The target is a bacterial hydrogenase maturation protease.

Target sequence: MTSNATPFTVQLRSDGYLVLPVSLAQRFFPADTLLAMPRGNELWLLPTRGPGGGGLLLKQRNPAGDRSVLVREVLHDDGPTGDLPAFWDDERGALRVALVPASSMTTQMTTHSFTDIS

Starting binder sequence: PSILEKIFEIIKRKFPDNSPKKRRAIELLYELESYSPEIMSFIYRVIKRMEERGEMSIESLLEILERLLRVVQ

Folding the sequences together gives this model.
């Protein structure tokens, strides 16, 4: 069986830091800069080409090279934390992080409808 | 003043010439507002950050606005 939407996993810490595994950060954010934009129940991470785009800087978190970025100011205070699914939206050029409670992840949710038009 | 007017004030001050790139940026701002009025505060915050860092150019502004248009369409 092929996995059509194998999600990436990112960690949103309670202190407001979003942690990206090194492989994901190297793949999608090679300049270590991004814009973080809340959209509905998602956080959209848009890679930028480096300093000069008004973006946030990814800081190396550990010797393995995982990256972190402080996103507290763009998120609601009482949103979900912990491991969150993310997928790369190639059409829009963004890593879309689902801000969903862990309990809602226990059911087998199929692809969320694109009827969420905005 | 509206957030869009605040953004226009910064652009007119920073880029006094009426270049084609400036006209394009203004067009993009109107288009973005029509798709997503709430994105204007995000754009304003990004522009203020660019200005604080001394990194604001018309090219970097256009790049960000076109990136955001791709998101809201």
């Amino acid at each position: 069986m092929t996995s059509n939407a194998t999600p990436f996993t990112v960690q949103l810490r309670s202190d407001g830091y979003l942690v990206l595994p090194v492989s994901l950060a190297q793949r999608f954010f090679p300049a270590d800069t991004l814009l973080a934009m809340p959209r509905g129940n998602e956080l959209w991470l848009l890679p930028t080409r480096g300093p000069g785009g008004g973006g946030l800087l990814l800081k190396q978190r550990n010797p393995a090279g995982d990256r972190s970025v402080l996103v507290r100011e763009v998120l609601h205070d009482d949103g979900p934390t912990g491991d969150l699914p993310a997928f790369w939206d190639d059409e829009r050029g963004a890593l879309r992080v689902a801000l969903v409670p862990a309990s809602s992840m226990t059911t087998q949710m199929t692809t969320h409808s694109f009827t969420d038009i905005s | 003043p509206s957030i869009l007017e605040k953004i226009f004030e910064i652009i007119k001050r920073k880029f006094p010439d009426n270049s084609p790139k400036k006209r394009r940026a203004i067009e993009l701002l109107y288009e973005l507002e029509s798709y997503s009025p709430e994105i204007m505060s995000f754009i304003y915050r990004v522009i203020k950050r660019m200005e604080e860092r001394g990194e604001m150019s018309i090219e970097s502004l256009l790049e960000i606005l076109e990136r955001l248009l791709r998101v809201v369409q």

All structures and binding outcomes here are computed predictions, and none has been measured.

Trial 1 makes E55Q in the binder's loop between helices 3 and 4, and predicted affinity is about that of the incumbent, the best design so far. Glutamine still lies against the target's G52 but loses glutamate's hydrogen bond to its backbone, so that bond seems dispensable. The starting design remains the incumbent.

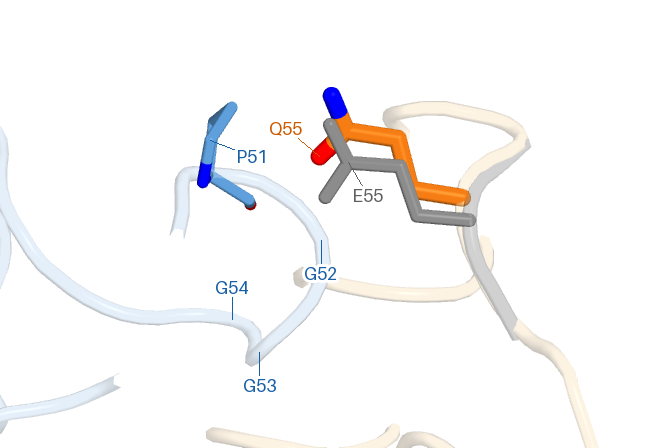
E55Q beside target P51 to G54, with the old side chain gray, the new one orange and target residues blue. These views use one predicted model apiece and draw its polar contacts as dashes; the text counts only contacts that most of the models share.

Trial 2 places S60L in helix 4, with no real change in predicted affinity. Leucine rests against the target's G52, which serine only grazes. Elsewhere, binder E55 gains backbone hydrogen bonds while V46 and R70 lose some contact, perhaps an even exchange. The substitution is not kept.

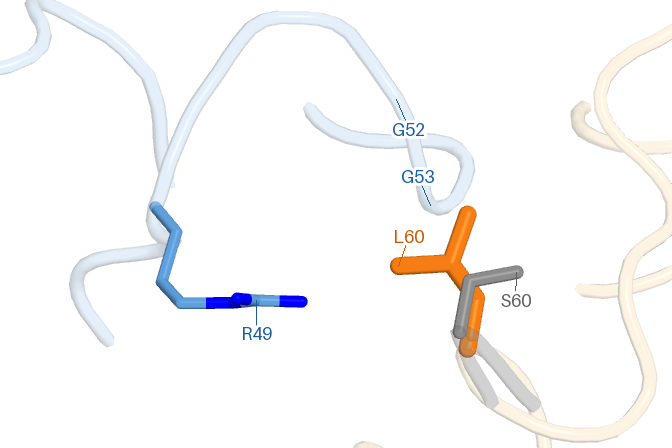
S60L with target R49, G52 and G53.

In trial 3, R70N in helix 4 leaves predicted affinity essentially level. Arginine hydrogen-bonds to the backbone of target D90 and E91 and leans on R92, whereas asparagine makes only a main-chain hydrogen bond to R92. The long reach apparently adds little, and the incumbent stays.

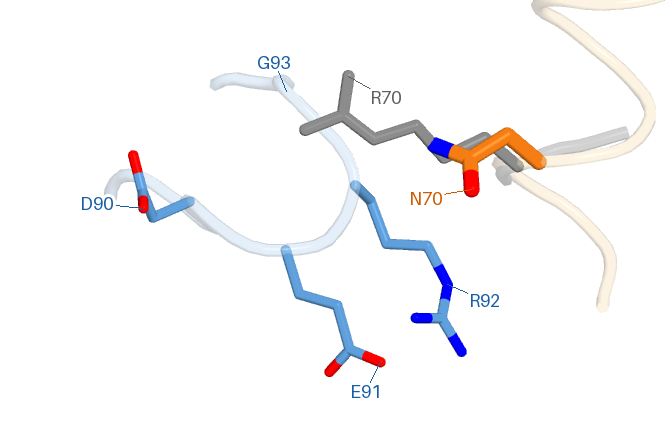
R70N with target D90 to G93.

Trial 4 combines F42Y/R67E/L68K, and predicted affinity decreases sharply. The variant cannot be placed reliably on the target. In the incumbent, F42 of helix 3 covers target L35, A36 and M37, while L68 and R67 of helix 4 meet target M37 and L46, respectively. Adding a hydroxyl and two differently charged groups to this greasy patch is plausibly costly, though no single substitution can be blamed.

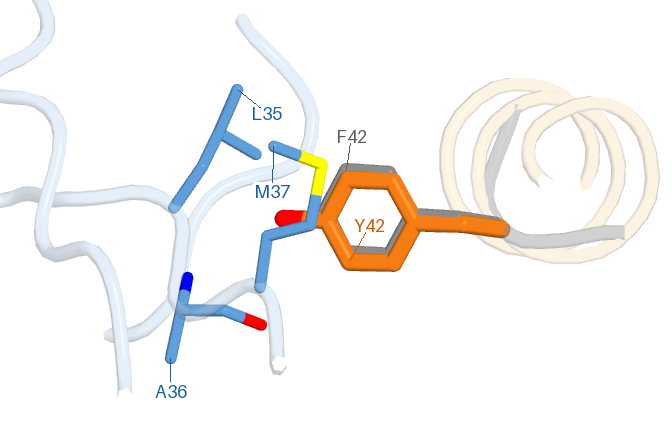
F42Y, overlaid on the earlier design's pose, with target L35, A36 and M37.

With M50I/R53Y/V71Y in trial 5, predicted affinity decreases steeply, and no dependable binding mode emerges. The incumbent's M50 lies over target G53 and G54, its R53 hydrogen-bonds to the backbone of target G55, and its V71 nestles among target M37, R39, W44 and L46. Tyrosine could crowd that last site or fail to replace arginine's bond, but the effects are not separable.

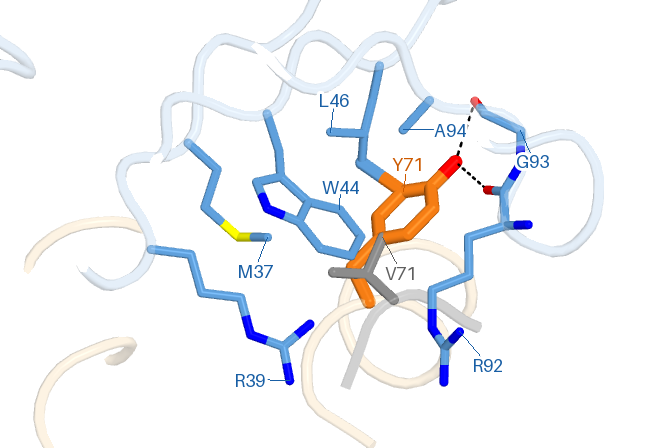
V71Y with target M37, R39, W44, L46 and R92 to A94.

Trial 6 returns to the binder's loop with E55M, and predicted affinity increases. Methionine gives up the hydrogen bond to target G52 but lies against both P51 and G52, and binder R53 gains a hydrogen bond to the P51 backbone. Since glutamine brought no gain, the benefit probably comes from a flexible nonpolar chain covering the proline ring. This variant becomes the incumbent.

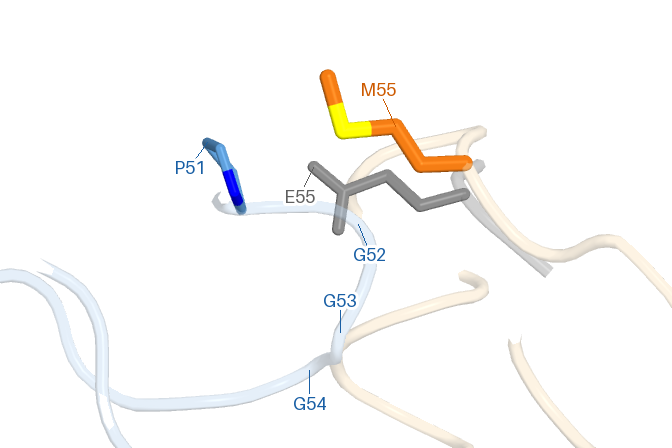
E55M with target P51 to G54.

Trial 7 makes R53K in helix 3, and predicted affinity decreases. Arginine hydrogen-bonds to the backbone of target P51 and G55, whereas lysine only brushes them. Binder R67 also loses its bond to target G93. Positive charge alone seems insufficient, probably because the broad guanidinium group reaches carbonyls that lysine's amine does not. Arginine stays.

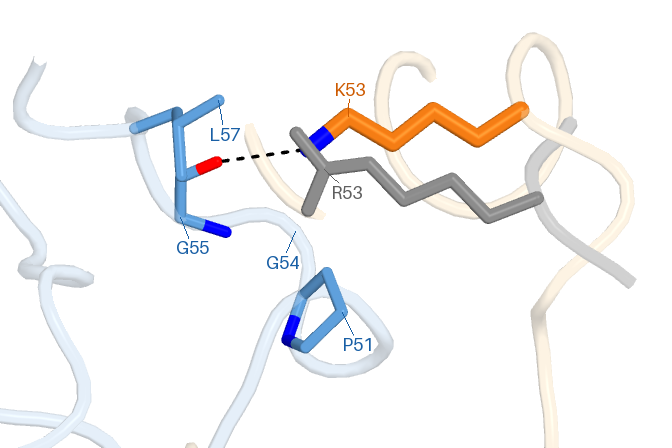
R53K with target P51, G54, G55 and L57.

For trial 8, S60D/R67I/V71A in helix 4, predicted affinity increases. Aspartate settles against target G52. Isoleucine loses arginine's hydrogen bond to target G93 but contacts T48 as well as L46. Alanine leaves target M37, keeps W44 and L46, and makes a main-chain hydrogen bond to R39. Binder E63 and L68 also gain contacts, with target R49 and L35 respectively. Compact nonpolar side chains may let the helix sit more snugly, though the credit belongs to the set. All three substitutions enter the incumbent.

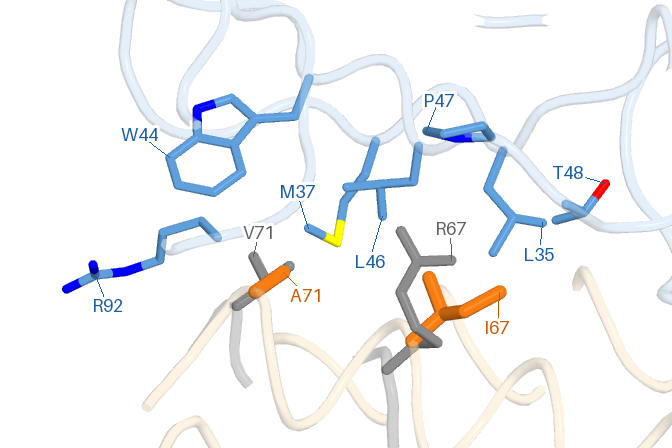
V71A and R67I with target L35, M37, W44, L46, P47, T48 and R92.

Predicted affinity decreases with E27D/S36D/L68F in trial 9. Binder position 27, in helix 2, stays clear of the target, and the loop residue D36 forms a salt bridge with target R39. F68 adds target L46 to leucine's contacts, but binder F42 loses target L35 and A36. The larger ring may displace its neighbor, although it is not tested alone.

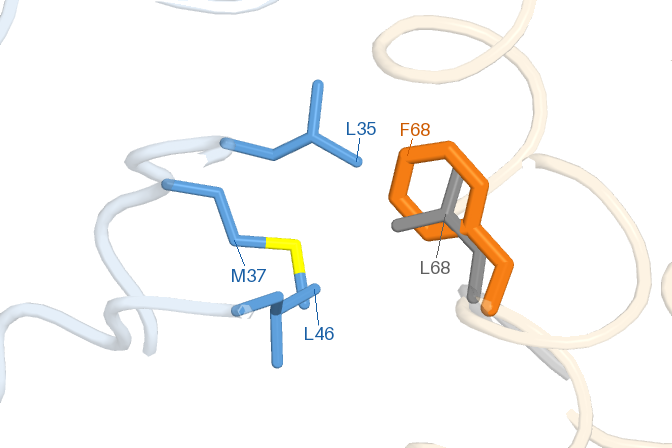
L68F with target L35, M37 and L46.

Trial 10 introduces I39T/F42E/E63F, which also decreases predicted affinity. In helix 3, threonine loses isoleucine's contact with target M37, and glutamate retains only M37 of phenylalanine's partners. In helix 4, F63 lies against target T48 and R49 but cannot make glutamate's hydrogen bond to the R49 backbone. Polar groups on the hydrophobic patch are one likely cost, and the incumbent stands.

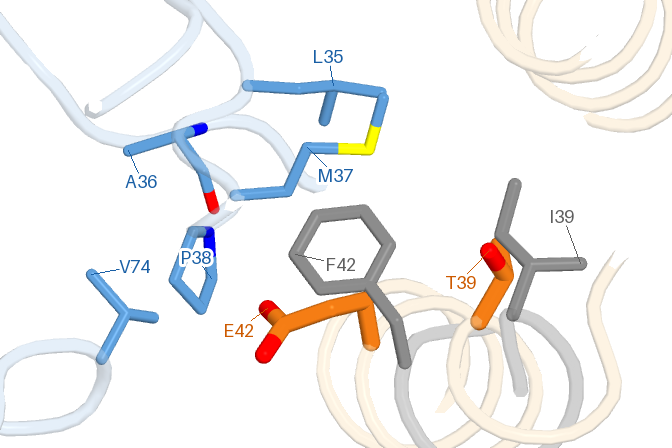
F42E and I39T with target L35 to P38 and V74.

Trial 11, R13K/R24E/S57Y, makes little difference to predicted affinity. These binder positions, in helix 1, helix 2 and a loop, have no lasting contact with the target before or after. Minor shifts elsewhere appear inconsequential, and nothing is carried forward.

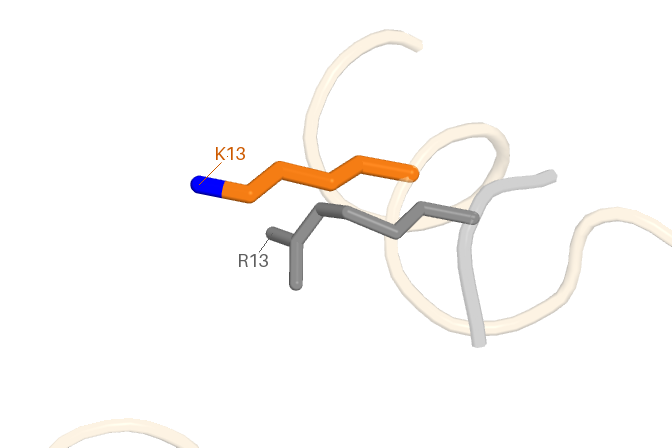
R13K, with no target residue near enough to draw.

Predicted affinity holds steady with S36D/I39V/F42V in trial 12. D36 again pairs with target R39. V39 only skims target M37, and V42 keeps M37 while releasing L35 and A36. Smaller residues here seem tolerable when they stay nonpolar, though the salt bridge or new contacts elsewhere could be compensating. The incumbent is unchanged.

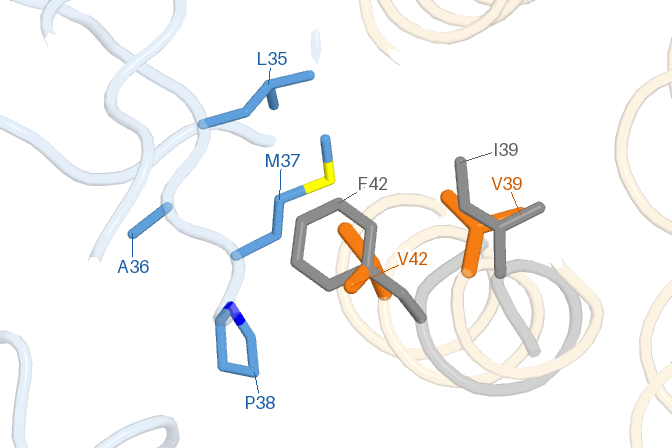
F42V and I39V with target L35 to P38.

Trial 13 makes R53D, and predicted affinity decreases greatly, leaving no trustworthy model of the complex. The incumbent's arginine hydrogen-bonds to the backbone of target G55. Aspartate is too short to take its place and would present negative charge toward carbonyl oxygens, which may explain why it fares worse than lysine did.

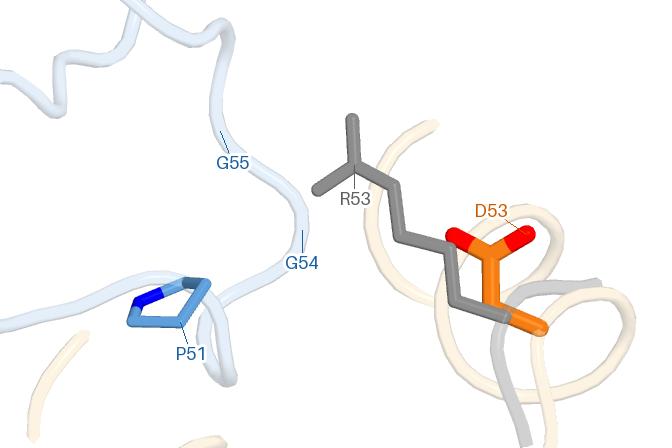
R53D, overlaid on the earlier design's pose, with target P51, G54 and G55.

I39E, in trial 14, decreases predicted affinity. The binder's side chain leaves target M37 to form a salt bridge with target R39, and binder F42 loses target L35. An exposed ion pair apparently does not repay the disturbance to the hydrophobic patch, so isoleucine stays.

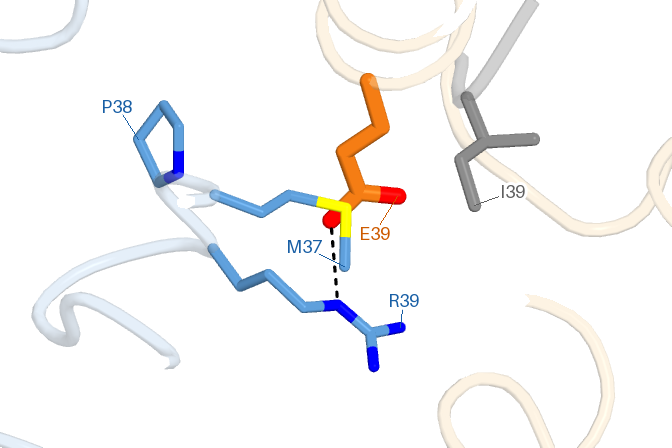
I39E with target M37, P38 and R39.

Under trial 15's M55Q/E63W/V72D, predicted affinity again decreases. Glutamine has only a light hold on target P51 and G52. Tryptophan trades the hydrogen bond to target R49 for contact with T48 and R49, and D72 in helix 4 forms a salt bridge with target R39. Binder I67 and L68 lose target T48 and L35, respectively. Undoing methionine's earlier gain could account for the drop, and the bulky ring may contribute.

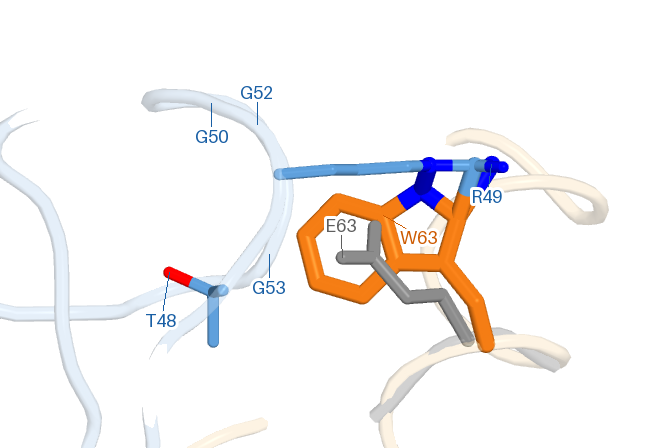
E63W with target T48, R49, G50, G52 and G53.

Trial 16 tests D17G/R23E/S36D, and predicted affinity scarcely moves. Binder positions 17 and 23 remain away from the target, so the only new interaction is D36's salt bridge to target R39. It seems to offer little and is not adopted.

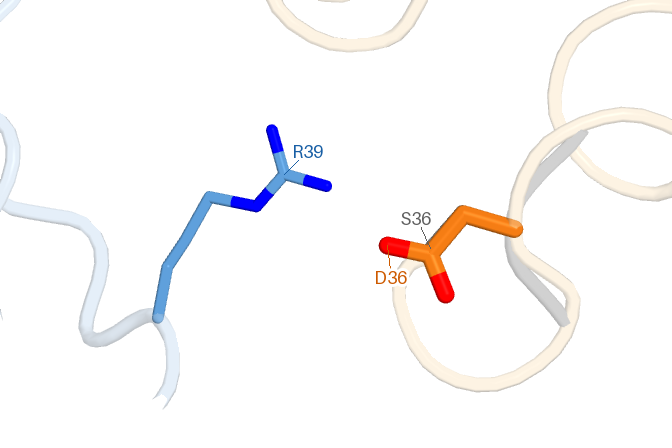
S36D with target R39.

Trial 17 brings together I39V/F42V/D60S, with predicted affinity comparable to the incumbent's. The valines again reduce contact with target L35 to M37, this time without D36 to compensate, and serine loosens the contact with target G52. This suggests that D60 matters less than I67 and A71 to trial 8's gain. The incumbent is retained.

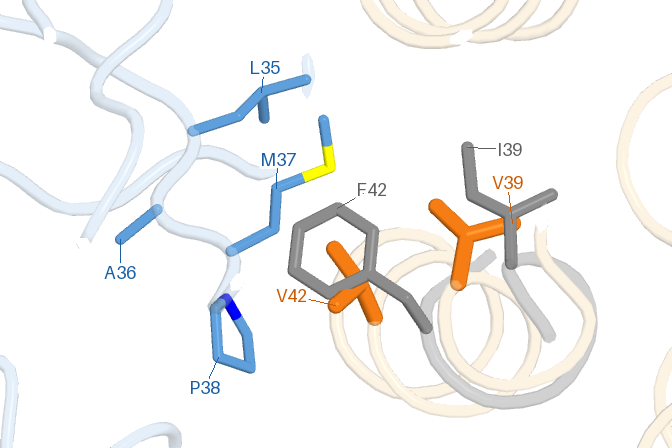
F42V and I39V with target L35 to P38.

The best design overall is that of trial 8, carrying E55M/S60D/R67I/V71A. Its predicted affinity is higher than the starting design's, and its interface is modelled with confidence.

Final binder sequence: PSILEKIFEIIKRKFPDNSPKKRRAIELLYELESYSPEIMSFIYRVIKRMEERGMMSIEDLLEILEILLRAVQ

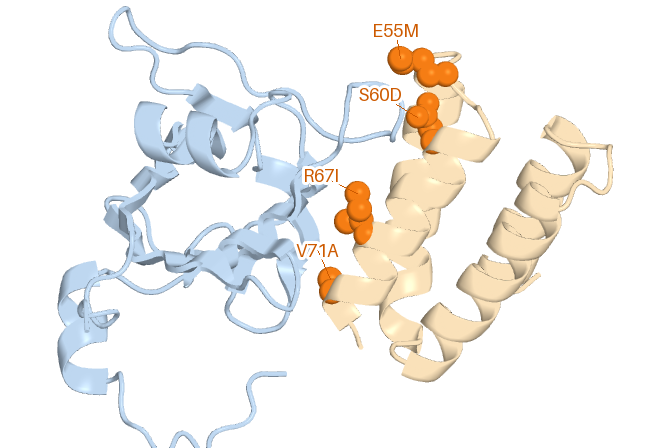
The whole final complex, with the target pale blue, the binder pale orange and side chains that differ from the start as orange spheres.

The predictions favor a binder whose helices 3 and 4 cover the target's L35, M37, W44 and L46 with nonpolar side chains of modest size. Binder positions 39 and 42 take isoleucine and phenylalanine but tolerate valine. Leucine suits 68, and isoleucine at 67 with alanine at 71 is favored, though these two were only introduced together. Along the target's glycine-rich loop from P51 to G55, the clearest predicted preferences are arginine at binder position 53 for backbone hydrogen bonds and methionine at 55 to cover the proline. Binder positions 60 and 70 appear permissive.

The predictions argue against replacing binder R53 or putting charge on the hydrophobic patch. Larger aromatics at binder positions 63, 68 and 71 also warrant caution, although each appeared only in combination. Salt bridges to the target's R39 never come with an increase in predicted affinity, so they are a poor trade for nonpolar contact.